How can a small protein hold on to a surface that mixes oily side chains with charged ones? Burying the former is generally rewarding, while the latter need water or a polar partner. That is the problem posed by this target, a DUF4265 domain-containing protein from Alteromonadales, whose sequence here may cover just one domain.

Target: MSEENLTKIHLDLPRNEEVGGESFWAEDLGENLYRMRNTPFHAYGINFYDIVLAKPESDDLKPSILKVHEYCGHKTLRVIFLNQASAQERASLLSQLNQFKAYHENADGTLFAIDVEPEGDYGEVCNWLYRWENEGILSYETCEAREGLGFDGE

Starting minibinder: MALTKRDRFAILQGAHLAAEDDRDDFELELPDVRPADLEVPGVRITGVFRNEDGRPVFRLRRTEDFRRRR

Modelled complex:
Amino acid sequence: MSEENLTKIHLDLPRNEEVGGESFWAEDLGENLYRMRNTPFHAYGINFYDIVLAKPESDDLKPSILKVHEYCGHKTLRVIFLNQASAQERASLLSQLNQFKAYHENADGTLFAIDVEPEGDYGEVCNWLYRWENEGILSYETCEAREGLGFDGE
Amino acid sequence: MALTKRDRFAILQGAHLAAEDDRDDFELELPDVRPADLEVPGVRITGVFRNEDGRPVFRLRRTEDFRRRR
């Protein structure tokens, strides 16, 4: 349906022993600027809709992200489910967060990423995830910048 | 220091990815973690070594408790 001009850009995750890097769909804005068009599953400090500077390291590589050029107000959380439930049941649970303008992306039925819009109730999302974590349903994390895990090497 | 939430999540994620590959063992660089503080149900330490940068890499193993929780 969408005819957006999306391209793949890449971020090396050198401190992630299980995942060497992460690729993202992004809009090419010109001048080596790209708008993120999916929610990160592994990177920290980059959110859906943020604008990043990216350049290829060689002509045959997709652009590698160098820095966040502009933060656009979205926030990211990630969830690993711990319960015995189907992927559909897990997704249905997370869809309850839509009331707070928080929308999930499904990696593999166990790992999910959550994008919270700038107008969304990030605090309530965290309250609900905290409750579910205390019930043993899932574990969650916030995704602000941190040393050595994506863009938090400042 | 207590295990941070982010480090706990990383350990659980590593265990999950290992399970996807039918592996019990996995490794993570956890520079701010002391072995005594690593207490995650279903995961135990089988070794610690330092990589080329001098940072600690933990060798970890999924236990039967991890399987029961999943």
């Amino acid at each position: 349906m969408s005819e957006e001009n999306l391209t793949k850009i890449h971020l090396d995750l050198p401190r992630n022993e299980e995942v060497g890097g992460e690729s993202f769909w992004a809009e090419d804005l010109g001048e080596n600027l790209y708008r993120m068009r999916n929610t990160p599953f592994h990177a920290y400090g980059i959110n859906f809709y943020d604008i990043v500077l990216a350049k290829p390291e060689s002509d045959d590589l997709k652009p590698s992200i160098l820095k966040v050029h502009e933060y656009c107000g979205h926030k990211t959380l990630r969830v690993i489910f711990l319960n015995q439930a189907s992927a559909q049941e897990r997704a249905s649970l997370l869809s309850q967060l839509n009331q707070f303008k928080a929308y999930h992306e499904n990696a593999d039925g166990t790992l999910f990423a959550i994008d919270v819009e700038p107008e969304g109730d990030y605090g309530e999302v965290c309250n609900w995830l905290y409750r579910w974590e205390n019930e043993g349903i899932l574990s969650y994390e916030t995704c602000e910048a941190r040393e050595g895990l994506g863009f938090d090497g400042e | 220091m207590a295990l941070t939430k982010r480090d706990r999540f990383a350990i659980l994620q590593g265990a999950h990815l290992a399970a996807e590959d039918d592996r019990d063992d996995f490794e993570l660089e956890l520079p701010d973690v002391r072995p005594a503080d690593l207490e995650v149900p279903g995961v135990r330490i089988t070794g610690v070594f330092r990589n080329e940068d001098g940072r600690p890499v933990f060798r970890l193993r999924r236990t039967e408790d991890f399987r029961r929780r999943r």

All structures and effects on binding come from computationally assessed models, not measurements. Each design is compared with the reference, the best so far, and every replacement is in the binder. The first reference is the starting sequence, which has no reliable placement on the target.

Problem: What follows from combining Gln13 to Val in the helix, Glu27 to Leu in the first strand and Pro41 to Glu in a loop?

Solution: The design ranks worse. Two polar side chains become hydrophobic and a loop loses its rigid proline, but neither version docks convincingly, so contacts offer no explanation.

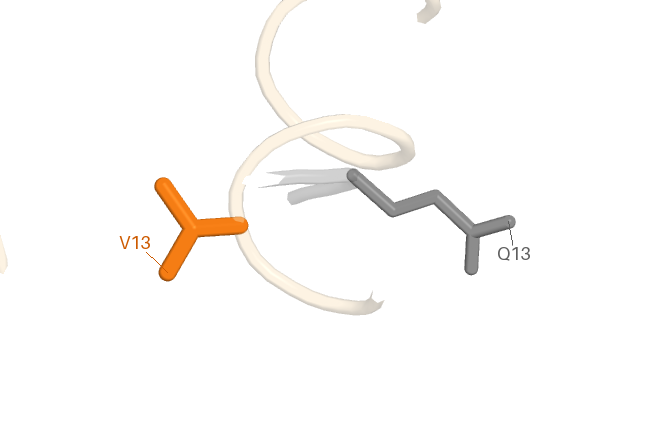
Gln13 to Val, with no target residue near enough to draw; close-ups show old side chains in gray, new ones in orange and target residues in blue. Each close-up shows one of several predicted models, with close polar atoms joined by dashes; the text goes by what most predictions agree on, which may be fewer bonds.

Problem: What about Asp7 to Arg in the helix, Glu27 to Lys and Arg70 to Lys at the chain's end?

Solution: The ranking is about the same. Two charge reversals make the binder more positive without settling where it sits.

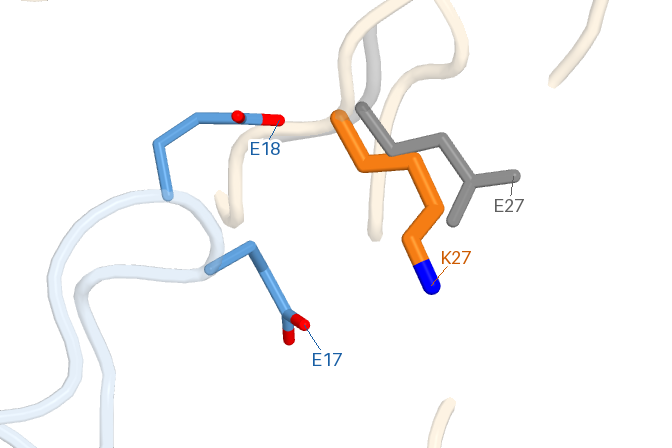
Glu27 to Lys, with target Glu17 and Glu18.

Problem: How does Phe49 to Tyr, in the second strand, fare?

Solution: The calculation is essentially indifferent. The ring gains a hydroxyl, and the binding mode stays uncertain. The starting sequence remains the reference.

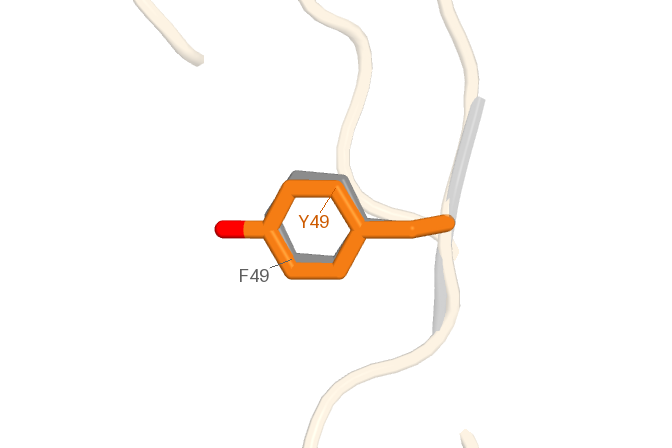
Phe49 to Tyr, with no target residue within drawing range.

Problem: What does Arg6 to Tyr do in the helix?

Solution: It is disfavored by the calculation. An aromatic ring takes the place of a flexible, positive side chain, though no trustworthy interface shows why that matters.

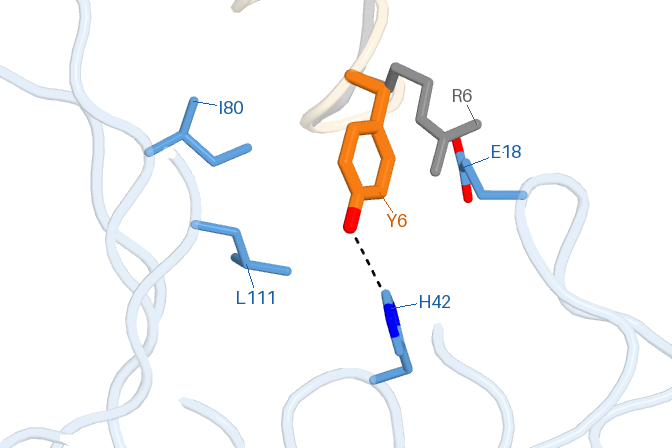
Arg6 to Tyr, overlaid near target Glu18, His42, Ile80 and Leu111.

Problem: One helical turn along, what is the effect of Phe9 to Tyr?

Solution: This ranks worse. A hydroxyl can be costly to bury, but with the placement still unresolved, that reason is only a guess.

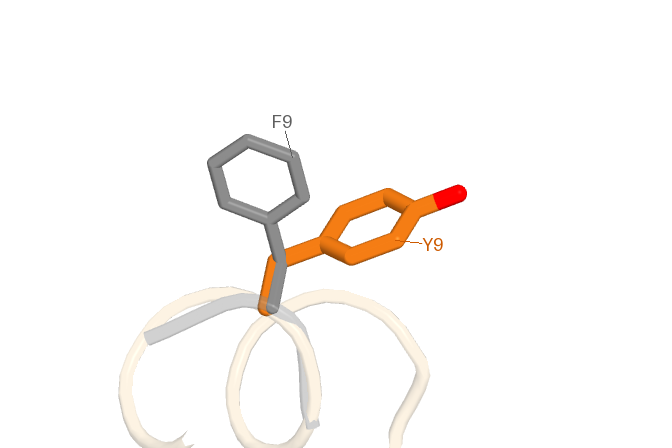
Phe9 to Tyr, with no target residue nearby.

Problem: And Phe9 to Arg?

Solution: The calculation disfavors it too, again without dependable contacts. Both replacements add polarity, which suggests that this position prefers a nonpolar side chain.

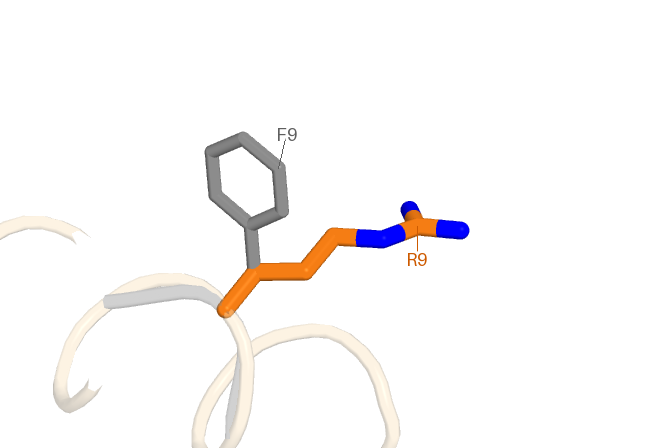
Phe9 to Arg, with no target residue close enough to show.

Problem: What happens with Lys5 to Phe and Gln13 to Ser in the helix, plus Val57 to Ser in the third strand?

Solution: The combination ranks worse. It removes a positive charge and a strand-friendly branched residue, but the model stays uncertain and no single replacement can be blamed.

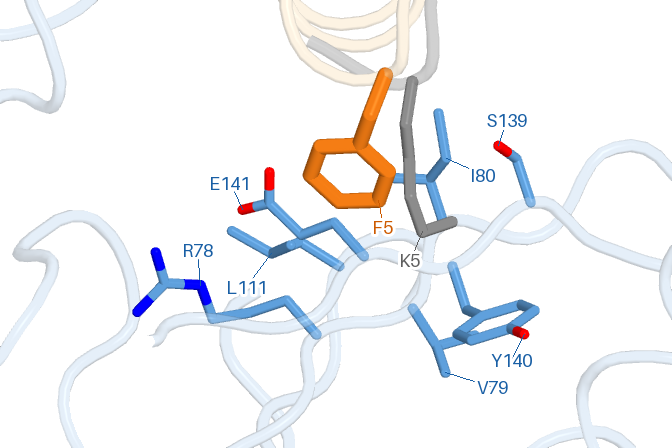
Lys5 to Phe, overlaid near target Arg78, Ile80, Leu111 and Tyr140.

Problem: How does Gln13 to Phe compare?

Solution: It ranks about level with the reference. A large hydrophobic ring here is not enough to establish a convincing complex.

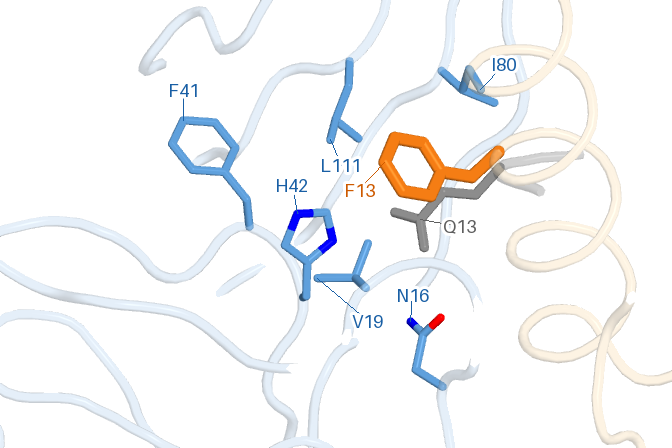
Gln13 to Phe, with target Val19, Phe41, His42, Ile80 and Leu111.

Problem: What comes of Lys5 to Arg?

Solution: This design is favored by the calculation and becomes the reference. Where Lys5 had no reliable contacts, Arg5 forms a salt bridge with target Glu133 and lies against target Tyr140 and Glu141. The charge is unchanged, so the gain plausibly comes from arginine's longer reach and flat guanidinium group, which can pair with a carboxylate while resting on its neighbors.

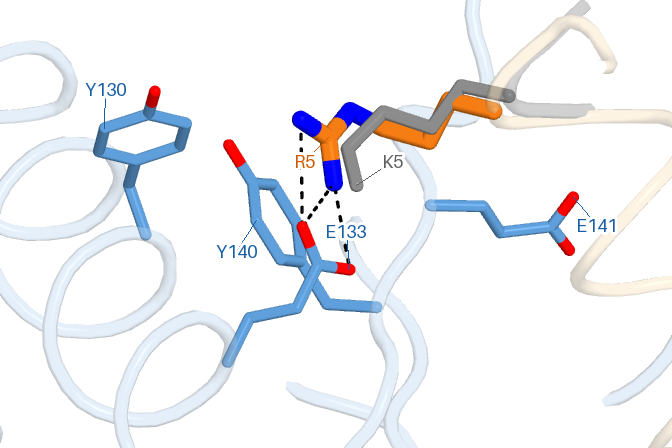
Lys5 to Arg, with target Tyr130, Glu133, Tyr140 and Glu141.

Problem: With Arg5 in place, what results from Arg6 to Ser together with Phe26 to Met and Leu28 to Val in the first strand?

Solution: The design ranks far worse, and its placement becomes unreliable. In the reference, Arg6 rests on target Tyr44, hydrogen-bonds to the backbone of target Thr142 and Glu144, and forms a salt bridge with Glu144. Serine is too short and lacks the charge to do all this. However, Phe26 also lay against target Glu18, and Leu28 grazed target Glu17 and Glu18, so the loss may be shared.

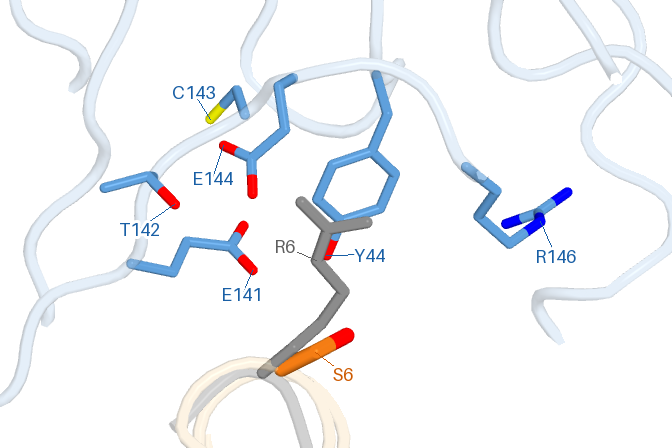
Arg6 to Ser, overlaid near target Tyr44, Thr142, Glu144 and Arg146.

Problem: What does Phe9 to Gln do to this reference?

Solution: It is strongly disfavored, leaving no dependable docking. Phe9 had nestled among target Arg78, Val79, Ile80, Leu111, Ser139, Tyr140 and Glu141. A polar amide is probably a poor filler for this partly hydrophobic strand surface, a reading that also fits the tyrosine and arginine results.

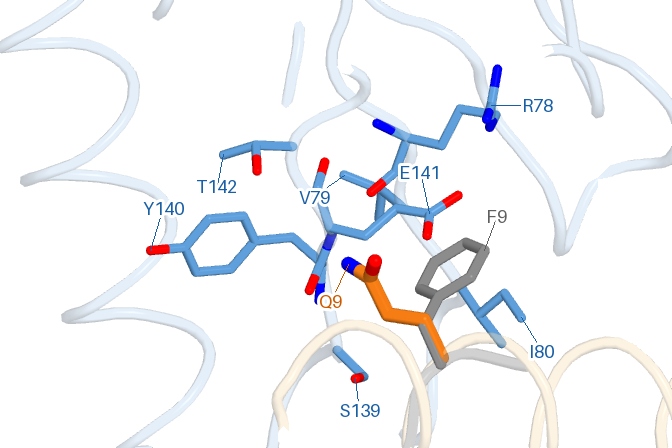
Phe9 to Gln, overlaid near target Arg78, Val79, Ile80 and Tyr140.

Problem: How does Gln13 to Val fare on its own, in the Arg5 background?

Solution: It ranks far better and is carried into the new reference. Gln13 hydrogen-bonded to target His42 and pressed on target Ile80, whereas Val13 only brushes these and target Leu111. Meanwhile, binder Leu12 gains contact with Ile80. A compact nonpolar residue may let the helix seat better, outweighing the lost hydrogen bond. The same replacement belonged to a disfavored combination earlier, so company and background matter.

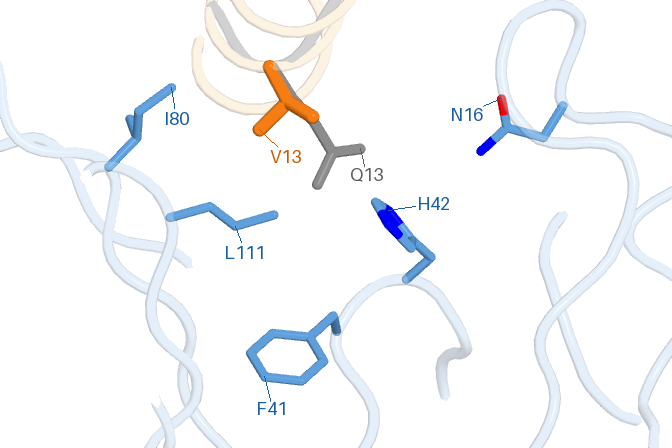
Gln13 to Val, with target Phe41, His42, Ile80 and Leu111.

Problem: What is the outcome of Phe9 to Asn and Leu12 to Tyr, with Arg23 to Lys in a loop?

Solution: The ranking is much worse, and the binder no longer has a well-defined position. The reference had Phe9 on the strand surface, Leu12 against target Ile80 and Leu82, and Arg23 in a salt bridge with target Glu18. Asn9 is a likely culprit given the glutamine result, although it is not tested alone.

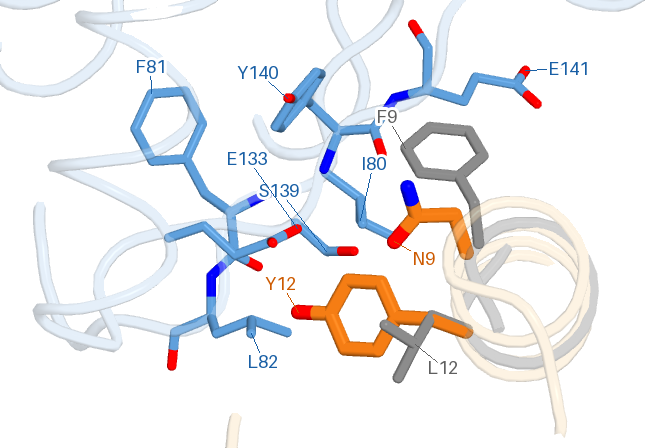
Phe9 to Asn and Leu12 to Tyr, overlaid near target Ile80, Leu82, Ser139 and Tyr140.

Problem: What about Phe26 to Ser alone?

Solution: The calculation heavily disfavors it. Phe26 leaned on target Glu18, while Ser26 keeps no consistent contact and the binder docks differently. The ring may cover the glutamate's nonpolar stem, support the binder's own fold, or both.

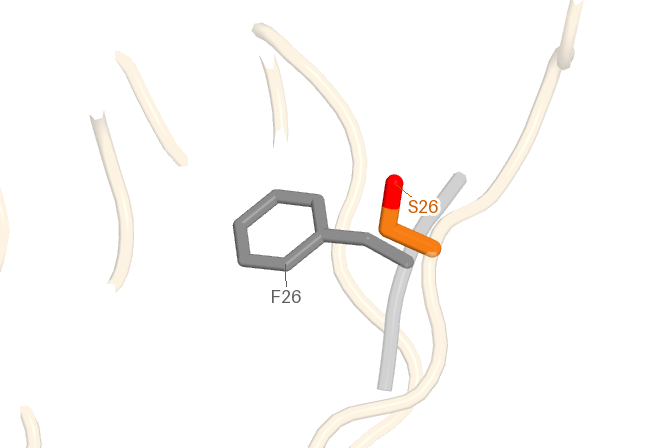
Phe26 to Ser, with no target residue near enough to draw.

Problem: How do Leu12 to Tyr and Leu17 to Ser, both helical, combine with Glu27 to Lys?

Solution: Together they rank far worse, and the binder shifts. Tyr12 keeps target Leu82 but trades Ile80 for Ser139. Binder Leu17 lightly touched target Glu18, Val19 and His42, and Ser17 retains only Glu18. Lys27 removes a like-charge pairing with target Glu17, yet it loses close packing there and the backbone hydrogen bond to target Glu18. Poorer fit seems to outweigh any electrostatic relief.

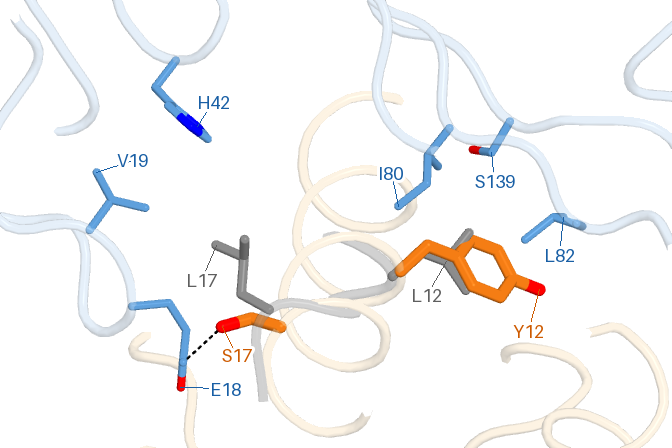
Leu12 to Tyr and Leu17 to Ser, with target Glu18, His42, Ile80, Leu82 and Ser139.

Problem: What results from Glu27 to Leu and Leu28 to Val, with Ala36 to Glu in a loop?

Solution: This design ranks better, and all three replacements enter the reference. Leu27 preserves the packing on target Glu17 and the backbone hydrogen bond to target Glu18, without placing a negative charge beside Glu17. Val28 skims only Glu17, where Leu28 also reached Glu18, and position 36 has no steady target contact in either form. Relieved repulsion is an appealing explanation, but no variant isolates it.

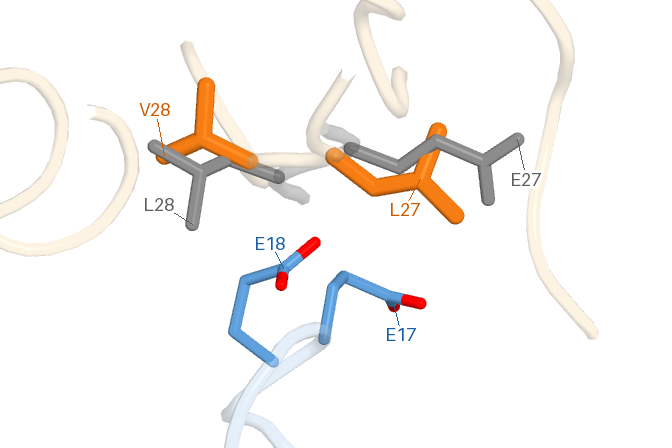
Glu27 to Leu and Leu28 to Val, with target Glu17 and Glu18.

Problem: What happens with Gly14 to Ser and His16 to Gln in the helix, plus Asp25 to Ser in the first strand?

Solution: The design is sharply disfavored and has no secure placement. His16 had packed against target Ile80, Asp108 and Thr110 and hydrogen-bonded to Asp108, and glutamine may fail to reproduce the ring's fit. Gly14 just touched target Glu18, and Asp25 made no lasting contact, but either replacement could also disturb the fold.

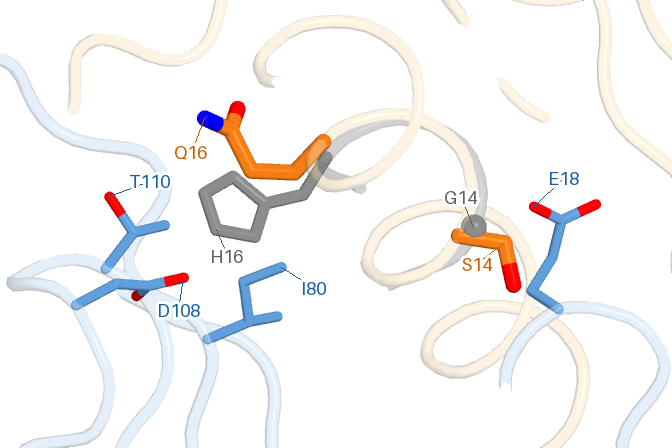
His16 to Gln and Gly14 to Ser, overlaid near target Glu18, Ile80, Asp108 and Thr110.

The best design overall carries Lys5 to Arg, Gln13 to Val, Glu27 to Leu, Leu28 to Val and Ala36 to Glu. It ranks far better than the start, and its interface is predicted with confidence.

Final binder: MALTRRDRFAILVGAHLAAEDDRDDFLVELPDVRPEDLEVPGVRITGVFRNEDGRPVFRLRRTEDFRRRR

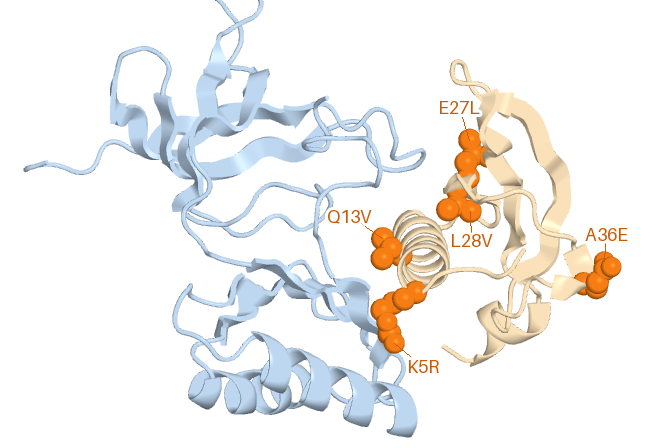
The final complex, with the target in pale blue, the binder in pale orange and side chains that differ from the start as orange spheres.

The predictions favor a binder helix that lays nonpolar side chains across the target's strands: Phe9 at the center, Leu12 on target Ile80 and Leu82, and a compact Val13 alongside. Around them, the favored models pair binder Arg5 with target Glu133, Arg6 with target Glu144 and nearby backbone, and His16 with target Asp108.

Along the target's loop, the preferred design has bulky Phe26 and positive Arg23 at target Glu18, with uncharged Leu27 and Val57 at target Glu17. Binder Glu29 forms a salt bridge with target Arg15, although like charges persist between Glu29 and target Glu17 and between binder Arg55 and target Arg15.

For predicted binding, the clearest things to avoid are added polarity at position 9, serine at 26 and tyrosine at 6. The preferences at 12, 16, 23 and 27 are less certain because they rest on combined replacements, and those at 29 and 57 rest mainly on modelled contacts.